Student: What surface does this 80-residue minibinder cover on its target, a secreted protein from Salinispora?

The target sequence is: MLLAATSVFAVALGFPGAAQADVVAQQNPDDVSIQSQDVWTEYWEGANLIGIGKFNADPVDAIPGDSIQACDYYPDGWRVEVRMDINPTGTWETDRVATTHGHKSPYCSPWEGGNLAEETPVLVKVCKVLDDSEEHCEDPVPGWA

The starting binder is: VNASFYEVDEEFYEELSEFLKEELGLSEEEVEELYEKVEEGEDSIVEFFRKNARKLKSTEDEKEFVQYYNALIDYIKENQ

Predicted complex (target, then binder):
């Protein structure tokens, strides 16, 4: 089996939760202030995982900073689209889009990048889209560049 | 990963456990929660996988993660 290697894990003293890899509160900084925040959000319909929407604030390996990606995992003829509102004002405005249009699931779009000023607030949401005729979207999730 | 792997048996749990530890960094205790979640039912499995989806580092891991997830959900639906 290709899965024989032992995984490495770290448990932060004081707070439970391996899930905090993408959450606030790093304990090495003397002044704990979150300057950037990734978004990973899932679009679920019941037990069906339709897609995953991502915002990557800082460059990691080959993934550009300030970028979004859409992944489609459900073979129902709908596409997954990730939309980002940059500097949100309370009325939604789509400023950047990542889409799985033209591809069958499973598929992840390219990362759609663009430089944002540090600490720029963003809202990111995942939608499933049937061509130009119908869409259903999850509530937006906040992130910071 | 076995792309044709749809049978939920001991080998499936061993492979899933190794994936969760190696690729997502889960502890033995967190992986053991999986067995309890399967007994609790569909909603608990959804929550377990949703919680851990944020640890995915690559598209290859996401695809494998979704394969394990779909197999478990199908198993639970057939045994409810």
């Amino acid at each position: 089996m290709l899965l024989a290697a032992t995984s490495v894990f770290a448990v932060a003293l004081g707070f439970p939760g391996a899930a905090q890899a993408d959450v606030v509160a790093q304990q090495n900084p003397d002044d704990v202030s979150i300057q950037s925040q990734d978004v990973w959000t899932e679009y679920w319909e019941g037990a069906n995982l339709i897609g995953i929407g991502k915002f990557n604030a800082d460059p990691v390996d080959a993934i550009p900073g300030d970028s979004i990606q859409a992944c489609d995992y459900y073979p129902d003829g709908w596409r997954v689209e990730v939309r980002m509102d940059i500097n949100p004002t309370g009325t939604w405005e789509t400023d950047r889009v990542a889409t799985t249009h033209g591809h069958k699931s499973p598929y992840c779009s390219p990362w759609e990048g663009g430089n944002l000023a540090e600490e720029t607030p963003v809202l990111v949401k995942v939608c499933k889209v049937l061509d130009d005729s119908e869409e259903h979207c999850e509530d937006p999730v906040p992130g910071w560049a | 990963v076995n792309a044709s792997f749809y049978e939920v048996d001991e080998e499936f749990y061993e492979e899933l456990s190794e994936f969760l530890k190696e690729e997502l960094g889960l502890s033995e205790e967190e992986v053991e929660e999986l067995y309890e979640k399967v007994e609790e039912g569909e909603d608990s499995i959804v929550e377990f996988f949703r919680k851990n989806a944020r640890k995915l580092k690559s598209t290859e891991d996401e695809k494998e993660f979704v394969q394990y997830y779909n197999a478990l959900i199908d198993y639970i639906k057939e045994n409810q």

Tutor: A patch of strands and loops, rich in aromatic side chains, with polar and charged groups among them. The structures are computed, so every effect on binding is a prediction, not a measurement.

Student: Is Y68→M bad news for the binder?

Tutor: No, it's predicted to be very good news, and becomes the best design so far. The starting binder has no reliable placement on the target. Yet M68, in binder helix 4, makes no lasting contact, so contacts don't explain the gain.

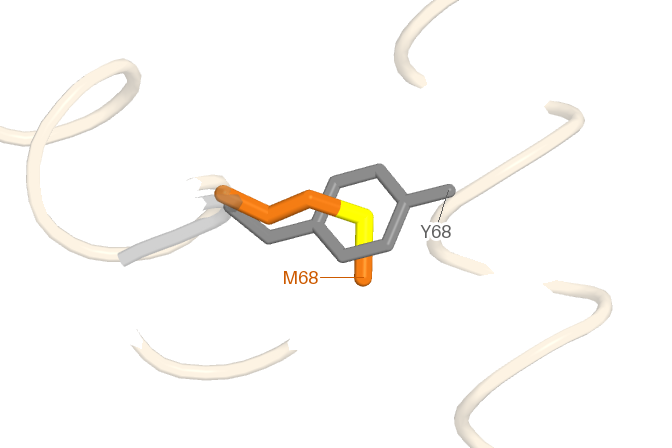
Y68→M, with the old side chain gray and the new orange; target residues, blue elsewhere, are too distant to draw. These views use one predicted model apiece and draw its polar contacts as dashes; the description keeps to bonds found in a majority of the models.

Student: Is E62→K an upgrade over that?

Tutor: No, it's a large predicted downgrade. E62, in binder helix 4, forms a salt bridge with target K54, rests against W40 and hydrogen-bonds to Y73. Lysine probably repels K54, and the binder's placement becomes uncertain.

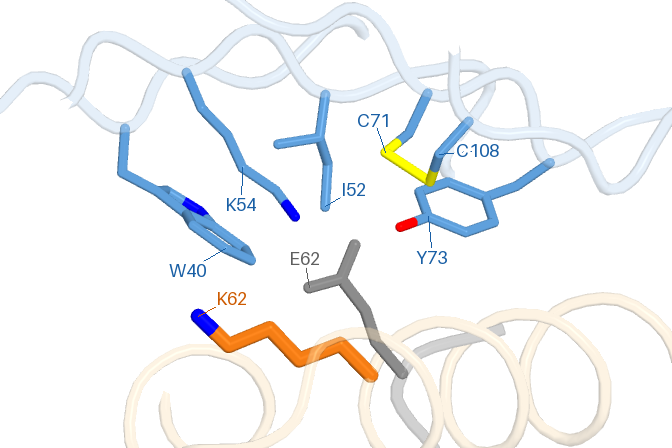
E62→K near target W40, K54 and Y73.

Student: Does E42→R leave binding intact?

Tutor: No, it impairs predicted binding. Binder E42, in helix 3, has no consistent partner. Arginine reaches target A47 and the binder shifts, so an extra contact needn't help.

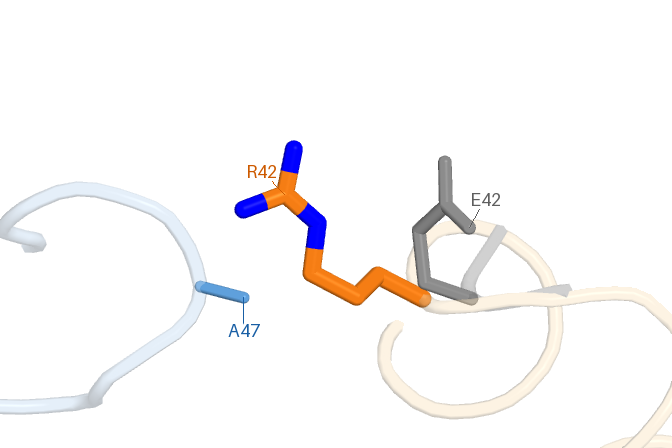
E42→R beside target A47.

Student: Are V38→N and E42→K together bad news?

Tutor: Yes, the predictions say so. Neither position holds the target before or after. The binder moves, gaining a hydrogen bond to target Y73's backbone but losing contacts with W44 and P106. Neither mutation can be blamed alone.

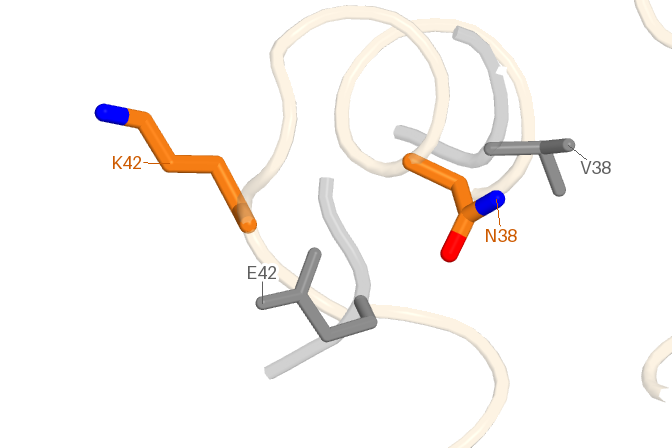
V38→N and E42→K, with no target residue close enough to draw.

Student: Is Y69→M an upgrade?

Tutor: No, it's a predicted downgrade. Y69, in binder helix 4, lies against target W44 and A47 and hydrogen-bonds to A47's backbone. Methionine, lacking both ring and hydroxyl, keeps none of this.

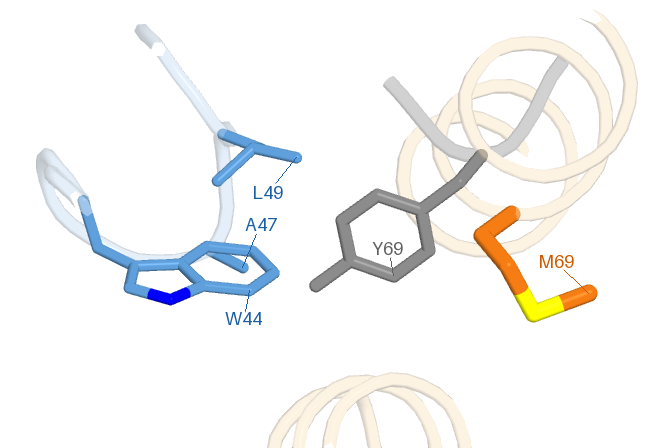
Y69→M near target W44, A47 and L49.

Student: Do V38→L and K63→E leave binding intact?

Tutor: Yes, essentially untouched in the predictions. Position 38, in binder helix 2, stays off the interface. Position 63, in helix 4, meets target Y73 and P106 with either charge, suggesting that its carbon chain does the work.

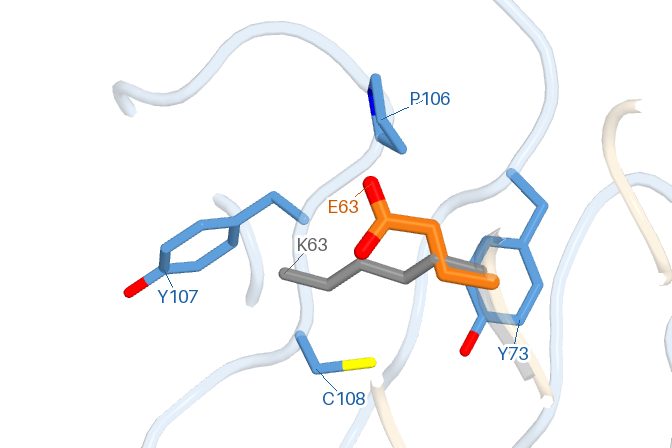
K63→E near target Y73 and P106.

Student: Is R50→L bad news?

Tutor: No, it's predicted to be neither good nor bad. R50, in binder helix 3, forms a salt bridge with target E42 and leans on W44. Leucine touches both, perhaps compensating for the lost bridge. It isn't kept.

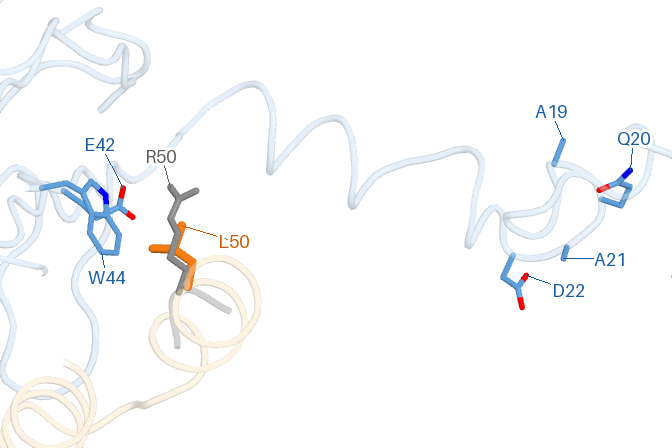
R50→L near target E42 and W44.

Student: Are V46→A and K63→I an upgrade?

Tutor: Yes, a predicted upgrade, and both carry forward. In binder helix 3, A46 keeps target W44 but gives up A47. Binder I63 adds target C108 to Y73 and P106, while binder E62 leaves target W40. Isoleucine plausibly suits this nonpolar patch, though its contribution isn't isolated.

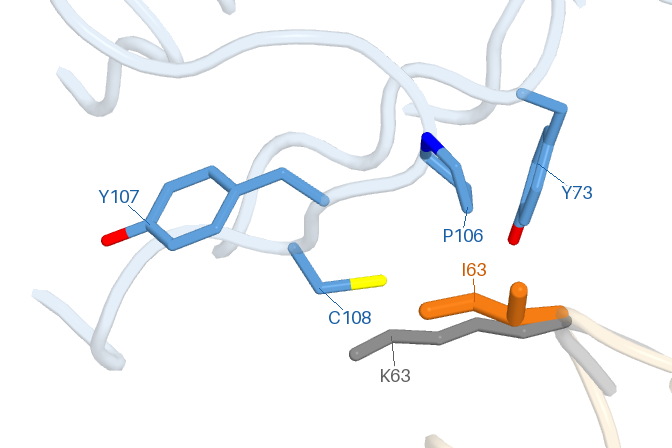
K63→I near target Y73, P106 and C108.

Student: Do N70→S and K77→Q leave binding intact?

Tutor: No, they severely impair predicted binding. Both original helix 4 residues hydrogen-bond to target N48, and binder N70 also bonds to target L49's backbone and touches Y74. Serine loses contact and glutamine only grazes N48, probably because both are shorter.

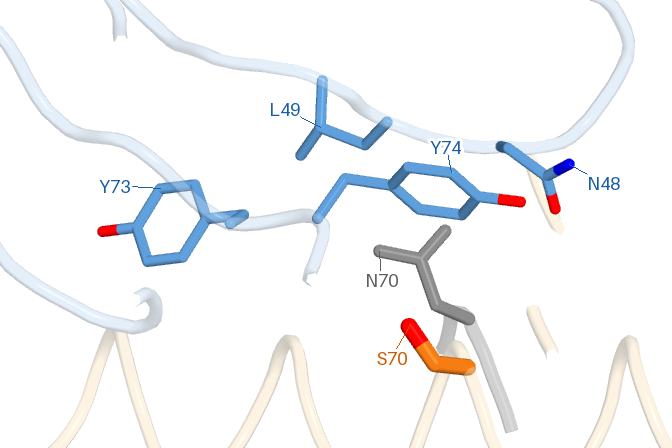
N70→S near target N48, L49 and Y74.

Student: Is S17→G bad news?

Tutor: Yes, for predicted binding. Neither residue engages the target, but glycine may loosen binder helix 1. Elsewhere, binder F5 gains target P75 and P106, while a contact with target W44 and binder R54's salt bridge to target E42 disappear.

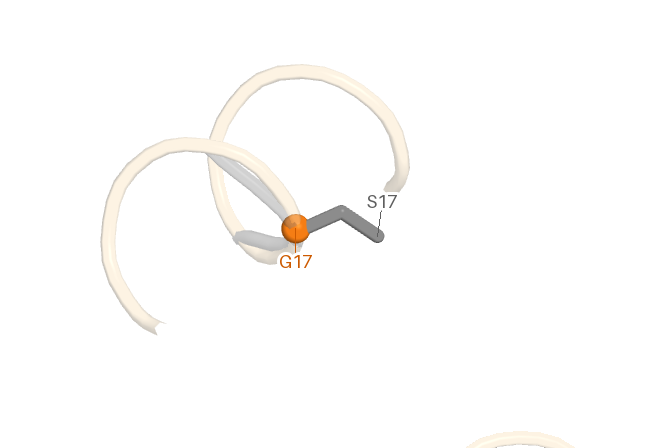
S17→G, with no target residue in drawing range.

Student: Are E18→K and A53→I an upgrade over the best design so far?

Tutor: Yes, a computed upgrade, and both are kept. Position 18, in binder helix 1, stays clear of the target. In helix 3, isoleucine settles against target W40, which alanine only brushes. That may outweigh contacts lost with target W44 and E42 as the binder shifts, but the credit belongs to the pair.

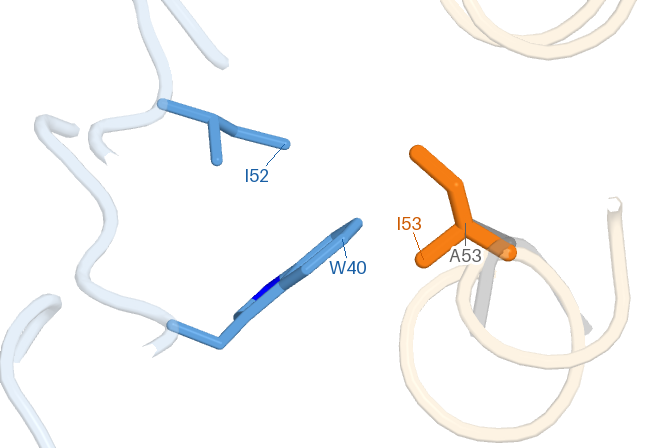
A53→I near target W40 and I52.

Student: Does Y69→D leave binding intact?

Tutor: No, it greatly impairs modelled binding. Aspartate loses tyrosine's hold on target W44 and A47, backbone hydrogen bond included. It is probably too short to reach, and new contacts elsewhere with A47 and N48 don't compensate.

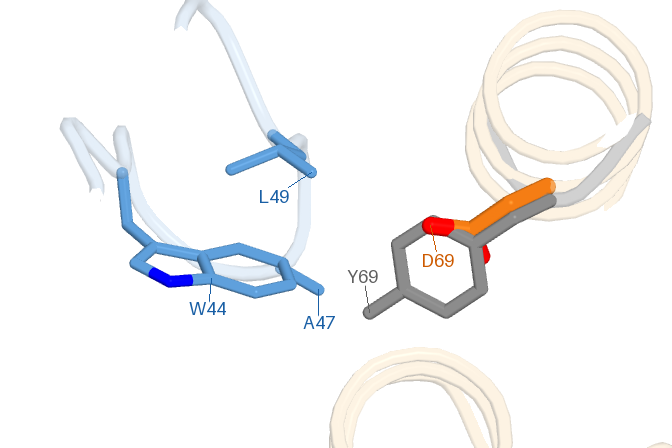
Y69→D near target W44, A47 and L49.

Student: Is I53→F bad news?

Tutor: No, neither good nor bad in the predictions. Phenylalanine keeps target W40 and adds L49, I52 and Y73 as the binder moves. Covering W40 may be enough, and isoleucine stays.

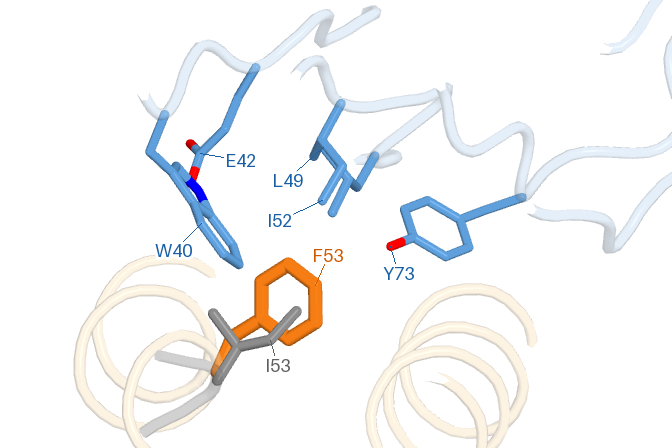
I53→F near target W40, L49, I52 and Y73.

Student: Is E62→I an upgrade?

Tutor: No, it's a steep predicted downgrade. Isoleucine meets target W40 and Y73 but cannot form the salt bridge with K54, and binder R50 loses its bridge to target E42. As with lysine, the missing negative charge is the likely problem.

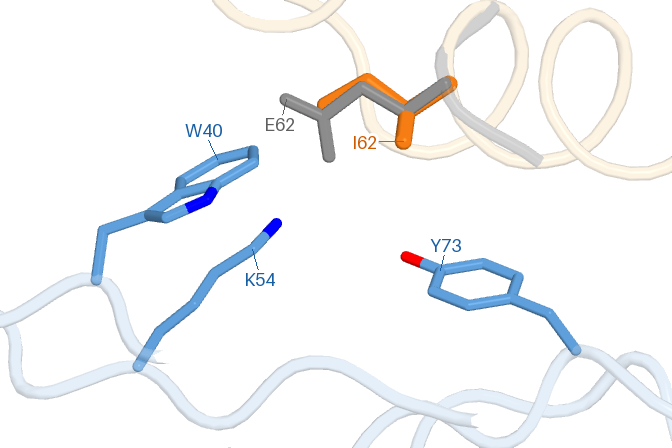
E62→I near target W40, K54 and Y73.

Student: Does E39→S leave binding intact?

Tutor: Yes, predicted binding is essentially untouched. The binder shifts, but neither side chain at this helix 2 position holds the target. Glutamate stays.

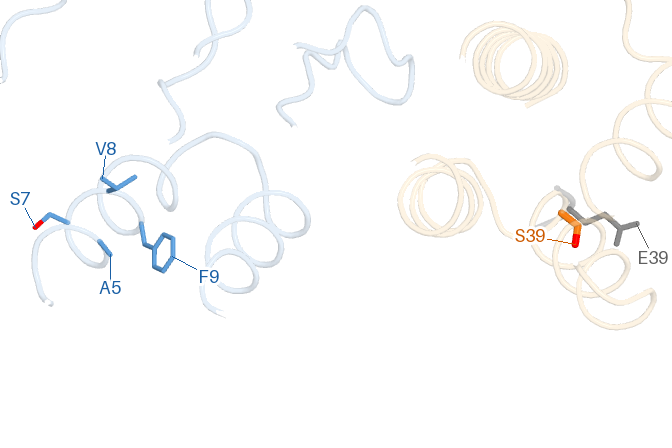
E39→S with target A5, S7, V8 and F9.

Student: Is T59→D bad news?

Tutor: No, it's predicted good news, and carries forward. In binder helix 4, aspartate keeps threonine's contact with target C108 and adds a hydrogen bond to Q69, whose amide plausibly suits a carboxylate. The repositioned binder also gains contacts with target Y107 and L49.

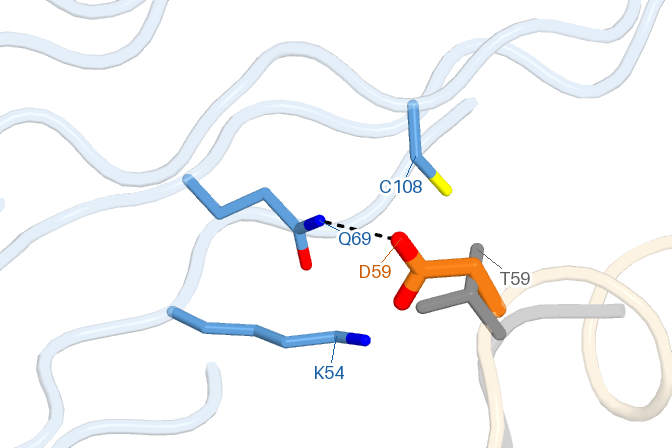
T59→D near target K54, Q69 and C108.

Student: Are E42→L and D74→T an upgrade?

Tutor: No, this variant is a large predicted downgrade. Binder position 42 touches target A47 either way. D74, in binder helix 4, hydrogen-bonds to target N48 and Y74, whereas threonine merely skims N48. Those lost bonds are a plausible cause, though neither mutation is isolated.

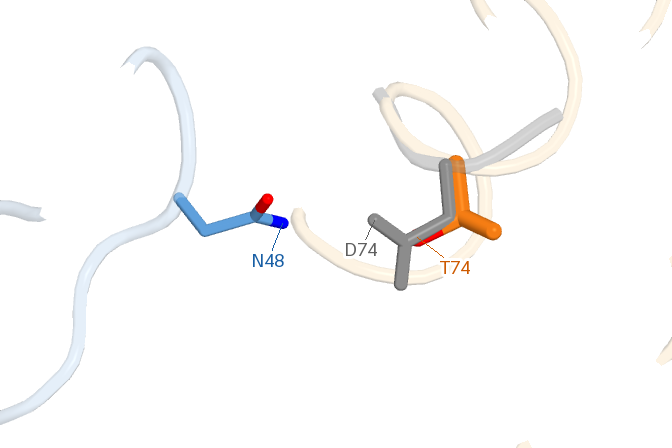
D74→T beside target N48.

Student: Does Y69→E leave binding intact?

Tutor: Yes, essentially untouched in the predictions, though it isn't kept. Glutamate loses the backbone hydrogen bond and only brushes target W44, A47, N48 and L49. Binder E42 leaves target A47, but binder A46 gains target W44 and A47, and binder I73 gains target N48. These may compensate, although contacts don't fully explain why methionine and aspartate fare worse in earlier designs.

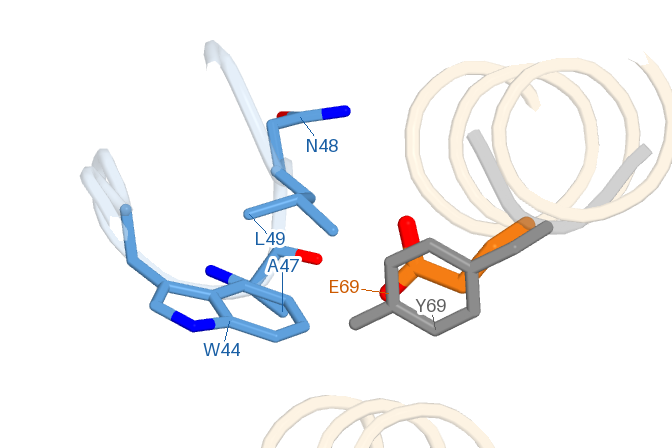
Y69→E near target W44, A47, N48 and L49.

Student: Which design is best overall?

Tutor: The one carrying E18→K, V46→A, A53→I, T59→D, K63→I and Y68→M. It is predicted to bind far better than the start, with a confidently modelled interface.

Its sequence is: VNASFYEVDEEFYEELSKFLKEELGLSEEEVEELYEKVEEGEDSIAEFFRKNIRKLKSDEDEIEFVQMYNALIDYIKENQ

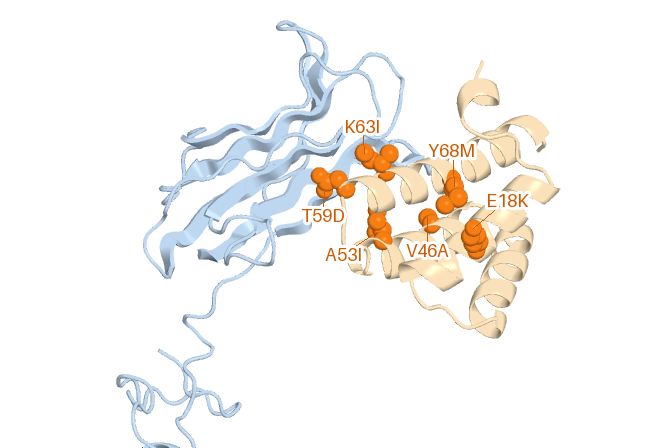
The final complex, with the target pale blue, the binder pale orange and the changed side chains as orange spheres.

Student: What does this target want from a binder?

Tutor: The predictions favor an interface carried by binder helix 4, supported by helix 3. They favor acidic side chains at binder positions 62 and 59, facing target K54 and Q69, and hydrogen-bonding ones at 70, 74 and 77, around target N48. Nonpolar side chains appear to suit binder 53, against target W40, and binder 63, against target Y73 and the P106 loop, although the evidence for these and the N48 group comes mostly from paired mutations. Binder 69 does well with tyrosine against target W44 and A47, with glutamate tolerated in the final design, and binder 68 prefers methionine to tyrosine despite lacking a lasting contact.

They argue against lysine or isoleucine at binder 62, methionine or aspartate at 69, arginine at 42, glycine at 17, and stripping away the hydrogen bonds around target N48.